# Mutating a nanobody against a GIY-YIG domain protein

The target is a GIY-YIG domain-containing protein from unclassified Deltaproteobacteria, possibly just one domain of it. The site is mostly loops, with a few strand residues alongside, and the binder is a 121-residue nanobody. All structures and binding effects here are computed, not measured, and may be mistaken.

Target sequence: MRHLINQWIGPFGYRDAFYVVKTGLYLVYVGQTPIYLAAGVDLSRAMSEHLIFRDRRVAPADMTGREMMDYSRRYNIRLTAKLARVRELEGNPVEDLETLNDIVSLLVSQSRFPCNIYGREQYDGAQQLRVENHGKYHPLGQVYEVAENDAPSQ

Starting nanobody: QVQLVESGGGSVQAGGSLRLSCAASGVTDSIDLMGWFRQAPGKQREFVAAILVKDGDTYYADSVKGRFTITRDNAKNTMYLQMDSLKPEDTAVYYCNAIKWISDDDSESYWGQGTQVTVSS

Numbering runs sequentially along each chain, not by an antibody scheme.

In the starting model, our first lead, the nanobody's CDR3 lies against target residues I9 to F12 and reaches Q32, R78 and K82. CDR1 touches target F12, CDR2 meets I9, V20 and R85, and the framework covers Y19, V20 and K22.

## Trial 1: Y59W

With Y59W, the nanobody's predicted affinity for the target falls. Y59, in CDR2, rests against target I9, V20 and R85, and tryptophan keeps those partners. The losses are elsewhere: binder L52 leaves target I9, and binder W101 leaves target F12. Making room for the larger ring probably disturbs the surrounding packing.

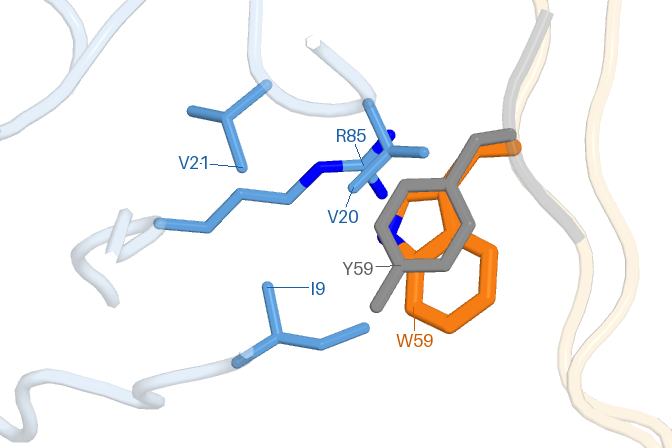
Y59W beside target I9, V20, V21 and R85, with the old side chain in gray, the new one in orange and target residues in blue. The close-ups each come from a single predicted structure, whose polar contacts are dashed; the discussion ignores those that don't recur across predictions.

## Trial 2: Y59V

For the Y59V variant, computed affinity declines sharply. The model cannot place this nanobody reliably, so there are no new contacts to read. Valine is hydrophobic but short, and probably cannot span target I9, V20 and R85 as the tyrosine ring does.

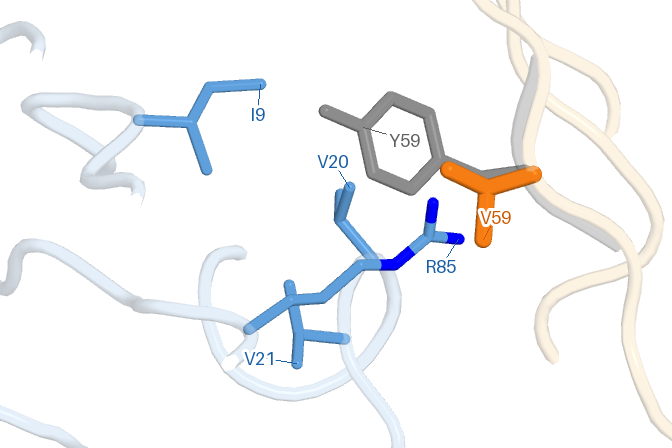
Y59V laid onto the earlier design's pose, with target I9, V20, V21 and R85.

## Trial 3: S107R

Here S107R greatly lowers predicted binding. This CDR3 serine hydrogen-bonds to the backbone of target P11, while its own backbone bonds to target R78. The arginine variant has no trustworthy docked structure. A long, positive side chain plausibly crowds this spot and is repelled by R78.

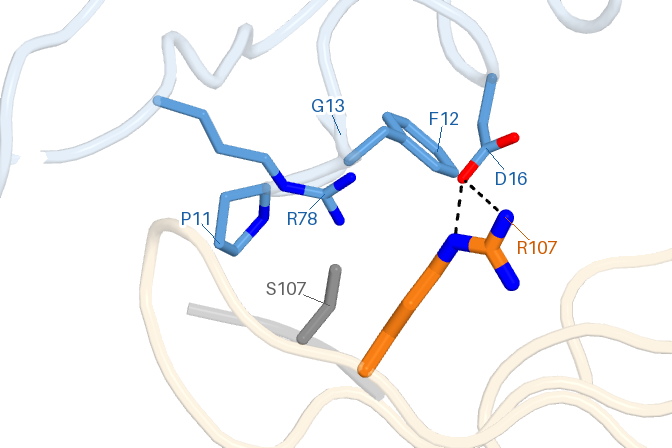
S107R with target P11, F12, G13, D16 and R78.

## Trial 4: T58W

T58W, compared with the current lead, is predicted to reduce affinity severely. T58 in CDR2 only grazes target R85, and the variant's placement is uncertain, so the contacts do not explain the loss. One possibility is that threonine supports the local backbone shape next to binder Y59.

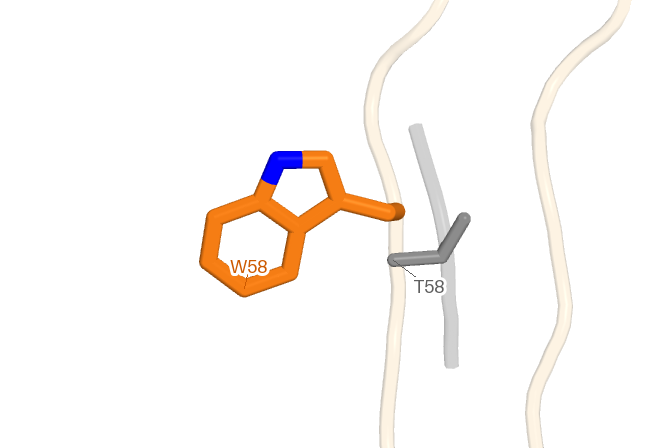
T58W, with no target residue close enough to be drawn.

## Trial 5: I99M

After I99M, the nanobody is expected to hold the target more tightly than the current lead does. Isoleucine at this CDR3 position touches target F12, whereas methionine touches both F12 and F18. Its longer, flexible, unbranched chain seems better able to fit against these aromatic rings.

Other changes may contribute. The backbone of binder T58 now hydrogen-bonds to target R85, and binder Y59 picks up target V21. Binder D104 trades its backbone hydrogen bond to target K82 for a salt bridge, while binder D105 loses target Q32. I99M is carried forward.

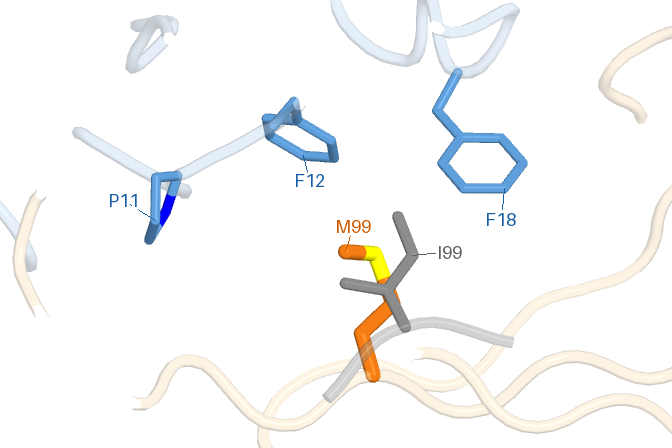
I99M with target P11, F12 and F18.

## Trial 6: D104H

The binder with D104H is predicted to underperform the current lead. In the I99M design, D104 in CDR3 sits against target Q32, K82 and H138, forming a salt bridge with K82 and a hydrogen bond to H138. Histidine retains only the Q32 contact. Being mostly neutral, it is probably a poor substitute for a carboxylate beside lysine.

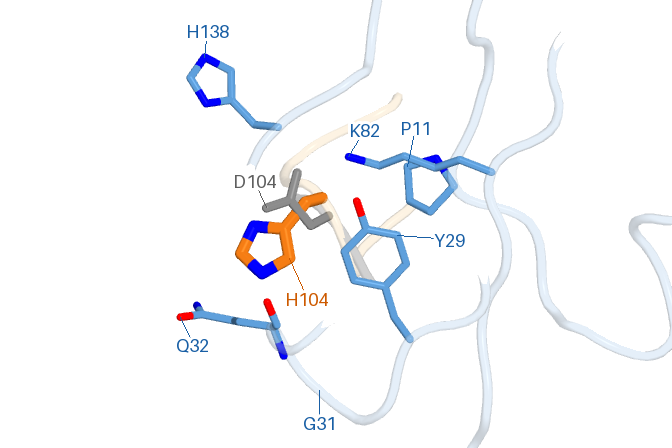
D104H with target P11, Y29, G31, Q32, K82 and H138.

## Trial 7: Y59Q

With Y59Q, modelled affinity falls steeply. The current lead's tyrosine lies across target I9, V20, V21 and R85, and no dependable complex emerges with glutamine. Glutamine can hydrogen-bond, but it lacks the broad ring face that this largely hydrophobic patch appears to prefer.

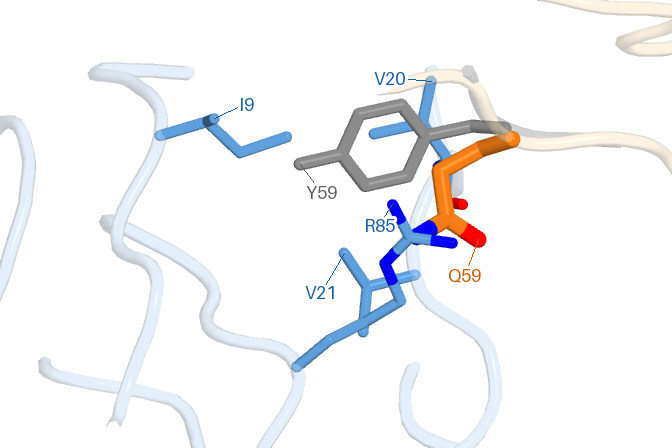
Y59Q laid onto the earlier design's pose, with target I9, V20, V21 and R85.

## Trial 8: Y59H

For the Y59H variant, predicted affinity declines by a wide margin. Again, the binding geometry is too uncertain to interpret. Histidine offers the same target patch a ring, but a smaller and more polar one. Taken together, the substitutions suggest that position 59 needs a substantial aromatic surface: tryptophan costs least, and tyrosine fits best.

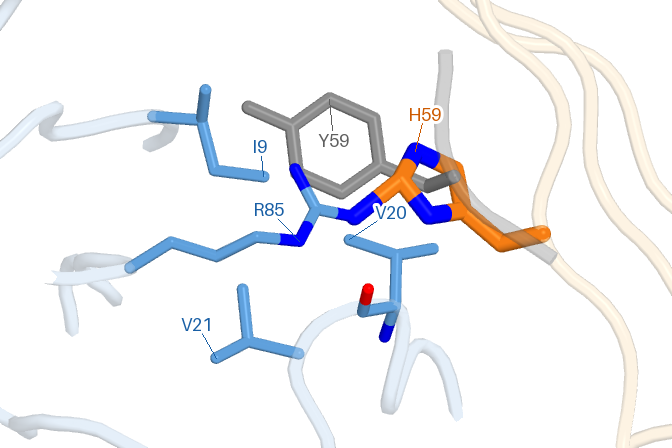
Y59H with target I9, V20, V21 and R85.

## Trial 9: D104Y

Here D104Y lowers computed binding drastically. The model settles on no convincing arrangement, so the explanation is an inference. Like histidine, tyrosine removes the charge that pairs with target K82, and it puts still more bulk beside target Q32 and H138.

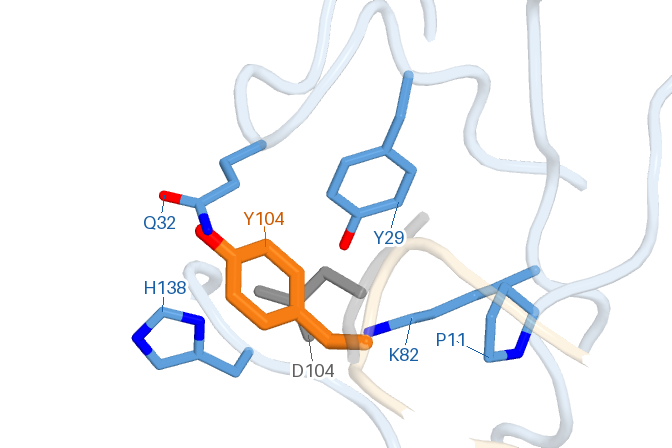
D104Y with target P11, Y29, Q32, K82 and H138.

## Trial 10: W101V

Relative to the current lead, W101V is predicted to cut affinity heavily. W101 in CDR3 covers target I9, G10, P11, F12 and K136 and hydrogen-bonds to the P11 backbone. The valine variant cannot be positioned with confidence. A flat indole suits an exposed glycine-proline stretch, and valine, with neither that area nor a side-chain donor, probably leaves it uncovered.

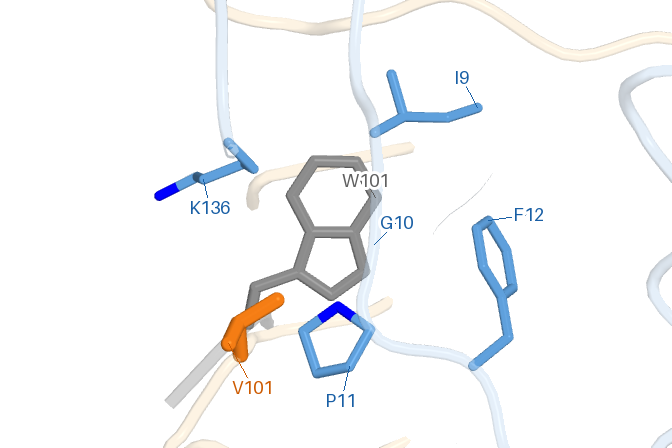
W101V laid onto the earlier design's pose, with target I9, G10, P11, F12 and K136.

## Trial 11: D105F

After D105F, the nanobody's predicted grip is tighter than the current lead's. The CDR3 aspartate touches only target G31, while phenylalanine nestles against Y29, Q32 and H138. The rings of Y29 and H138 are plausible partners for an aromatic side chain.

The pose also shifts, so the gain may not be purely local. Binder Q44, F47 and A50 gain contacts with target I52, Y19 and F18, respectively. Binder F47 leaves target V20, binder L52 leaves target I9, and the backbone bond from binder T58 to target R85 disappears. The current lead now carries I99M and D105F.

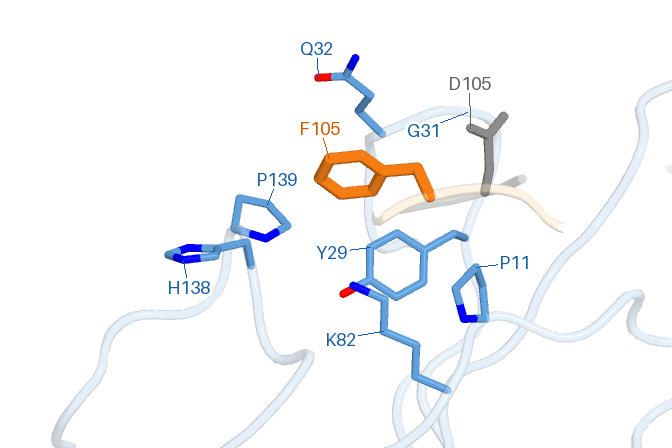
D105F with target P11, Y29, G31, Q32, K82, H138 and P139.

## Trial 12: L33T

The binder with L33T falls short of the current lead in predicted affinity. L33 in CDR1 leans on target F12 and F18, but threonine reaches only F18. Binder M99 also loses target F18, and binder Q44 loses target I52. The shorter, more polar side chain likely loosens the hydrophobic cluster, and a new hydrogen bond from binder S107 to target R78 does not appear to compensate.

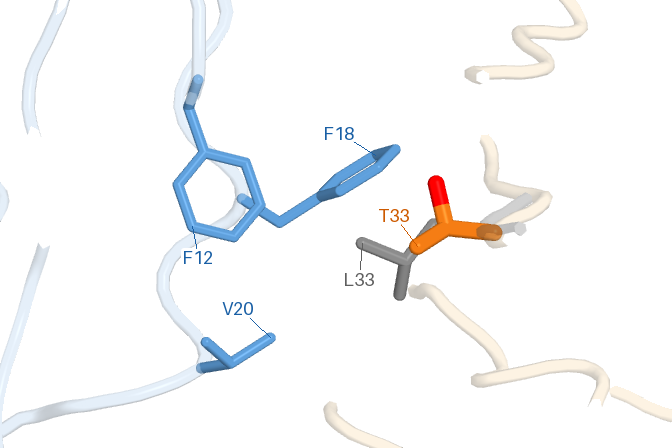
L33T with target F12, F18 and V20.

## Trial 13: S107Y

With S107Y, the expected affinity drops. Tyrosine lies along target P11, F12 and G13 and hydrogen-bonds to the G13 backbone and to R78, replacing serine's bonds to P11 and R78. Binder Y59 and F105 also gain target R85 and P139, respectively.

However, binder D106 loses its salt bridge with target R78, and binder W111 and Q44 come away from target D16 and I52. As with arginine, bulk here seems to cost more than it brings. A mutated residue can look well connected while the interface as a whole suffers.

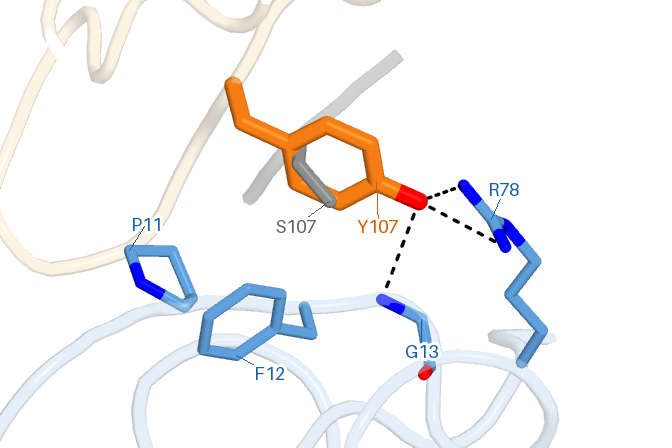
S107Y with target P11, F12, G13 and R78.

## Trial 14: F105E

For the F105E variant, modelled affinity declines. Glutamate gives up target Y29 and H138, sitting instead against G31 and Q32 with a hydrogen bond to the Q32 backbone.

The contacts that binder F47, L52 and T58 lost with D105F return, while binder L33, Q44 and F47 lose target F18, I52 and Y19, respectively. An acid at 105 thus seems to favor the earlier arrangement, which supports the idea that ring packing is what helps here.

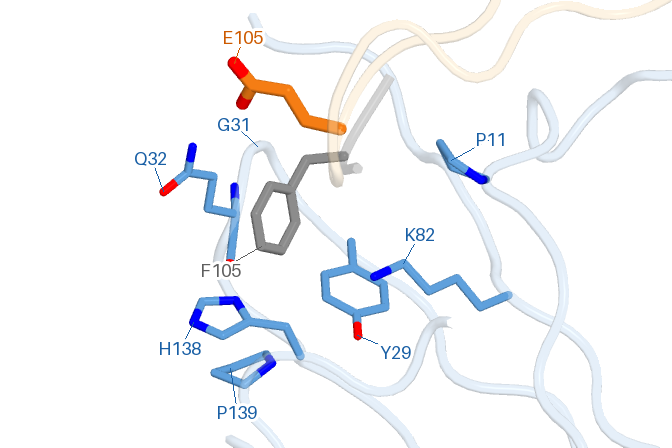
F105E with target P11, Y29, G31, Q32, K82, H138 and P139.

## Trial 15: F105Y

Here F105Y raises predicted binding. Tyrosine keeps phenylalanine's contacts with target Y29, Q32 and H138 and extends to P139. No hydrogen bond appears for the hydroxyl, so the extra reach is the likelier explanation. The gain comes even though binder Q44 loses target I52 and binder D62 moves near the like-charged target D42. F105Y is kept.

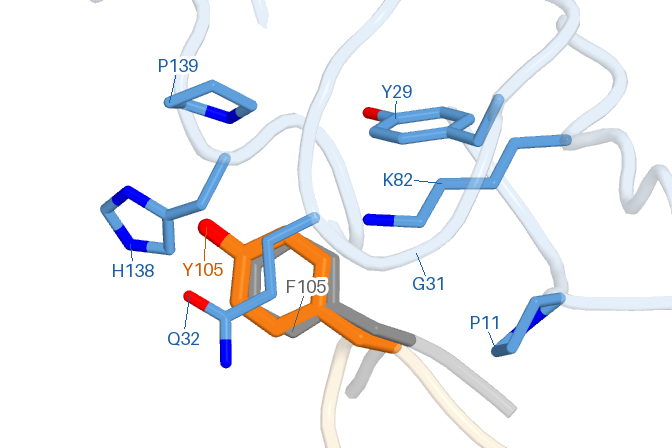
F105Y with target P11, Y29, G31, Q32, K82, H138 and P139.

## What this target wants from a binder

The best design overall comes from trial 15. It carries I99M and D105Y relative to the start and is predicted to bind far better, with a confidently modelled interface.

Final nanobody: QVQLVESGGGSVQAGGSLRLSCAASGVTDSIDLMGWFRQAPGKQREFVAAILVKDGDTYYADSVKGRFTITRDNAKNTMYLQMDSLKPEDTAVYYCNAMKWISDYDSESYWGQGTQVTVSS

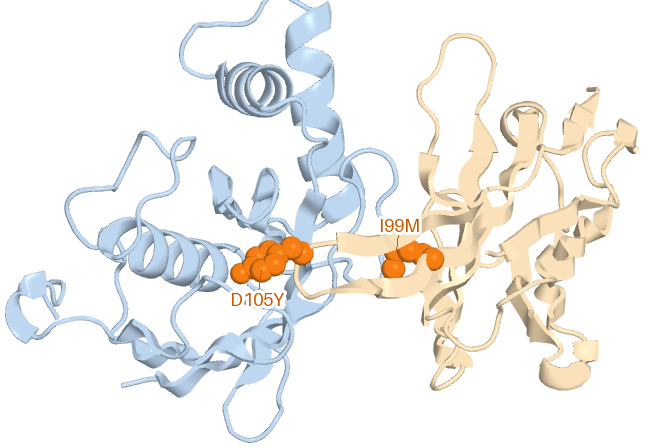
The whole final complex, with the target in pale blue, the binder in pale orange and the side chains that differ from the start as orange spheres.

The predictions favor hydrophobic cover for target F12 and F18, supplied by leucine at binder position 33 and methionine at 99. They also favor well-fitted aromatics: tryptophan at 101 along target I9 to F12, tyrosine at 59 beside target V20, and a ring at 105, preferably tyrosine, against target Y29, Q32, H138 and P139.

Among the polar positions, they favor a small serine at 107 and aspartate at 104. The latter was tested only before the pose shift, and in the final model it forms a salt bridge with target K136 while its backbone bonds to K82. Binder R45, D62 and D106 pair with target D16, K22 and R78, respectively, and framework F37 and F47 help cover target F18, though none of these was mutated.

The changes to avoid, by these predictions, are smaller side chains at 33, 59 or 101, tryptophan at 58 or 59, bulky residues at 107, a ring in place of the acid at 104, and an acid in place of the ring at 105.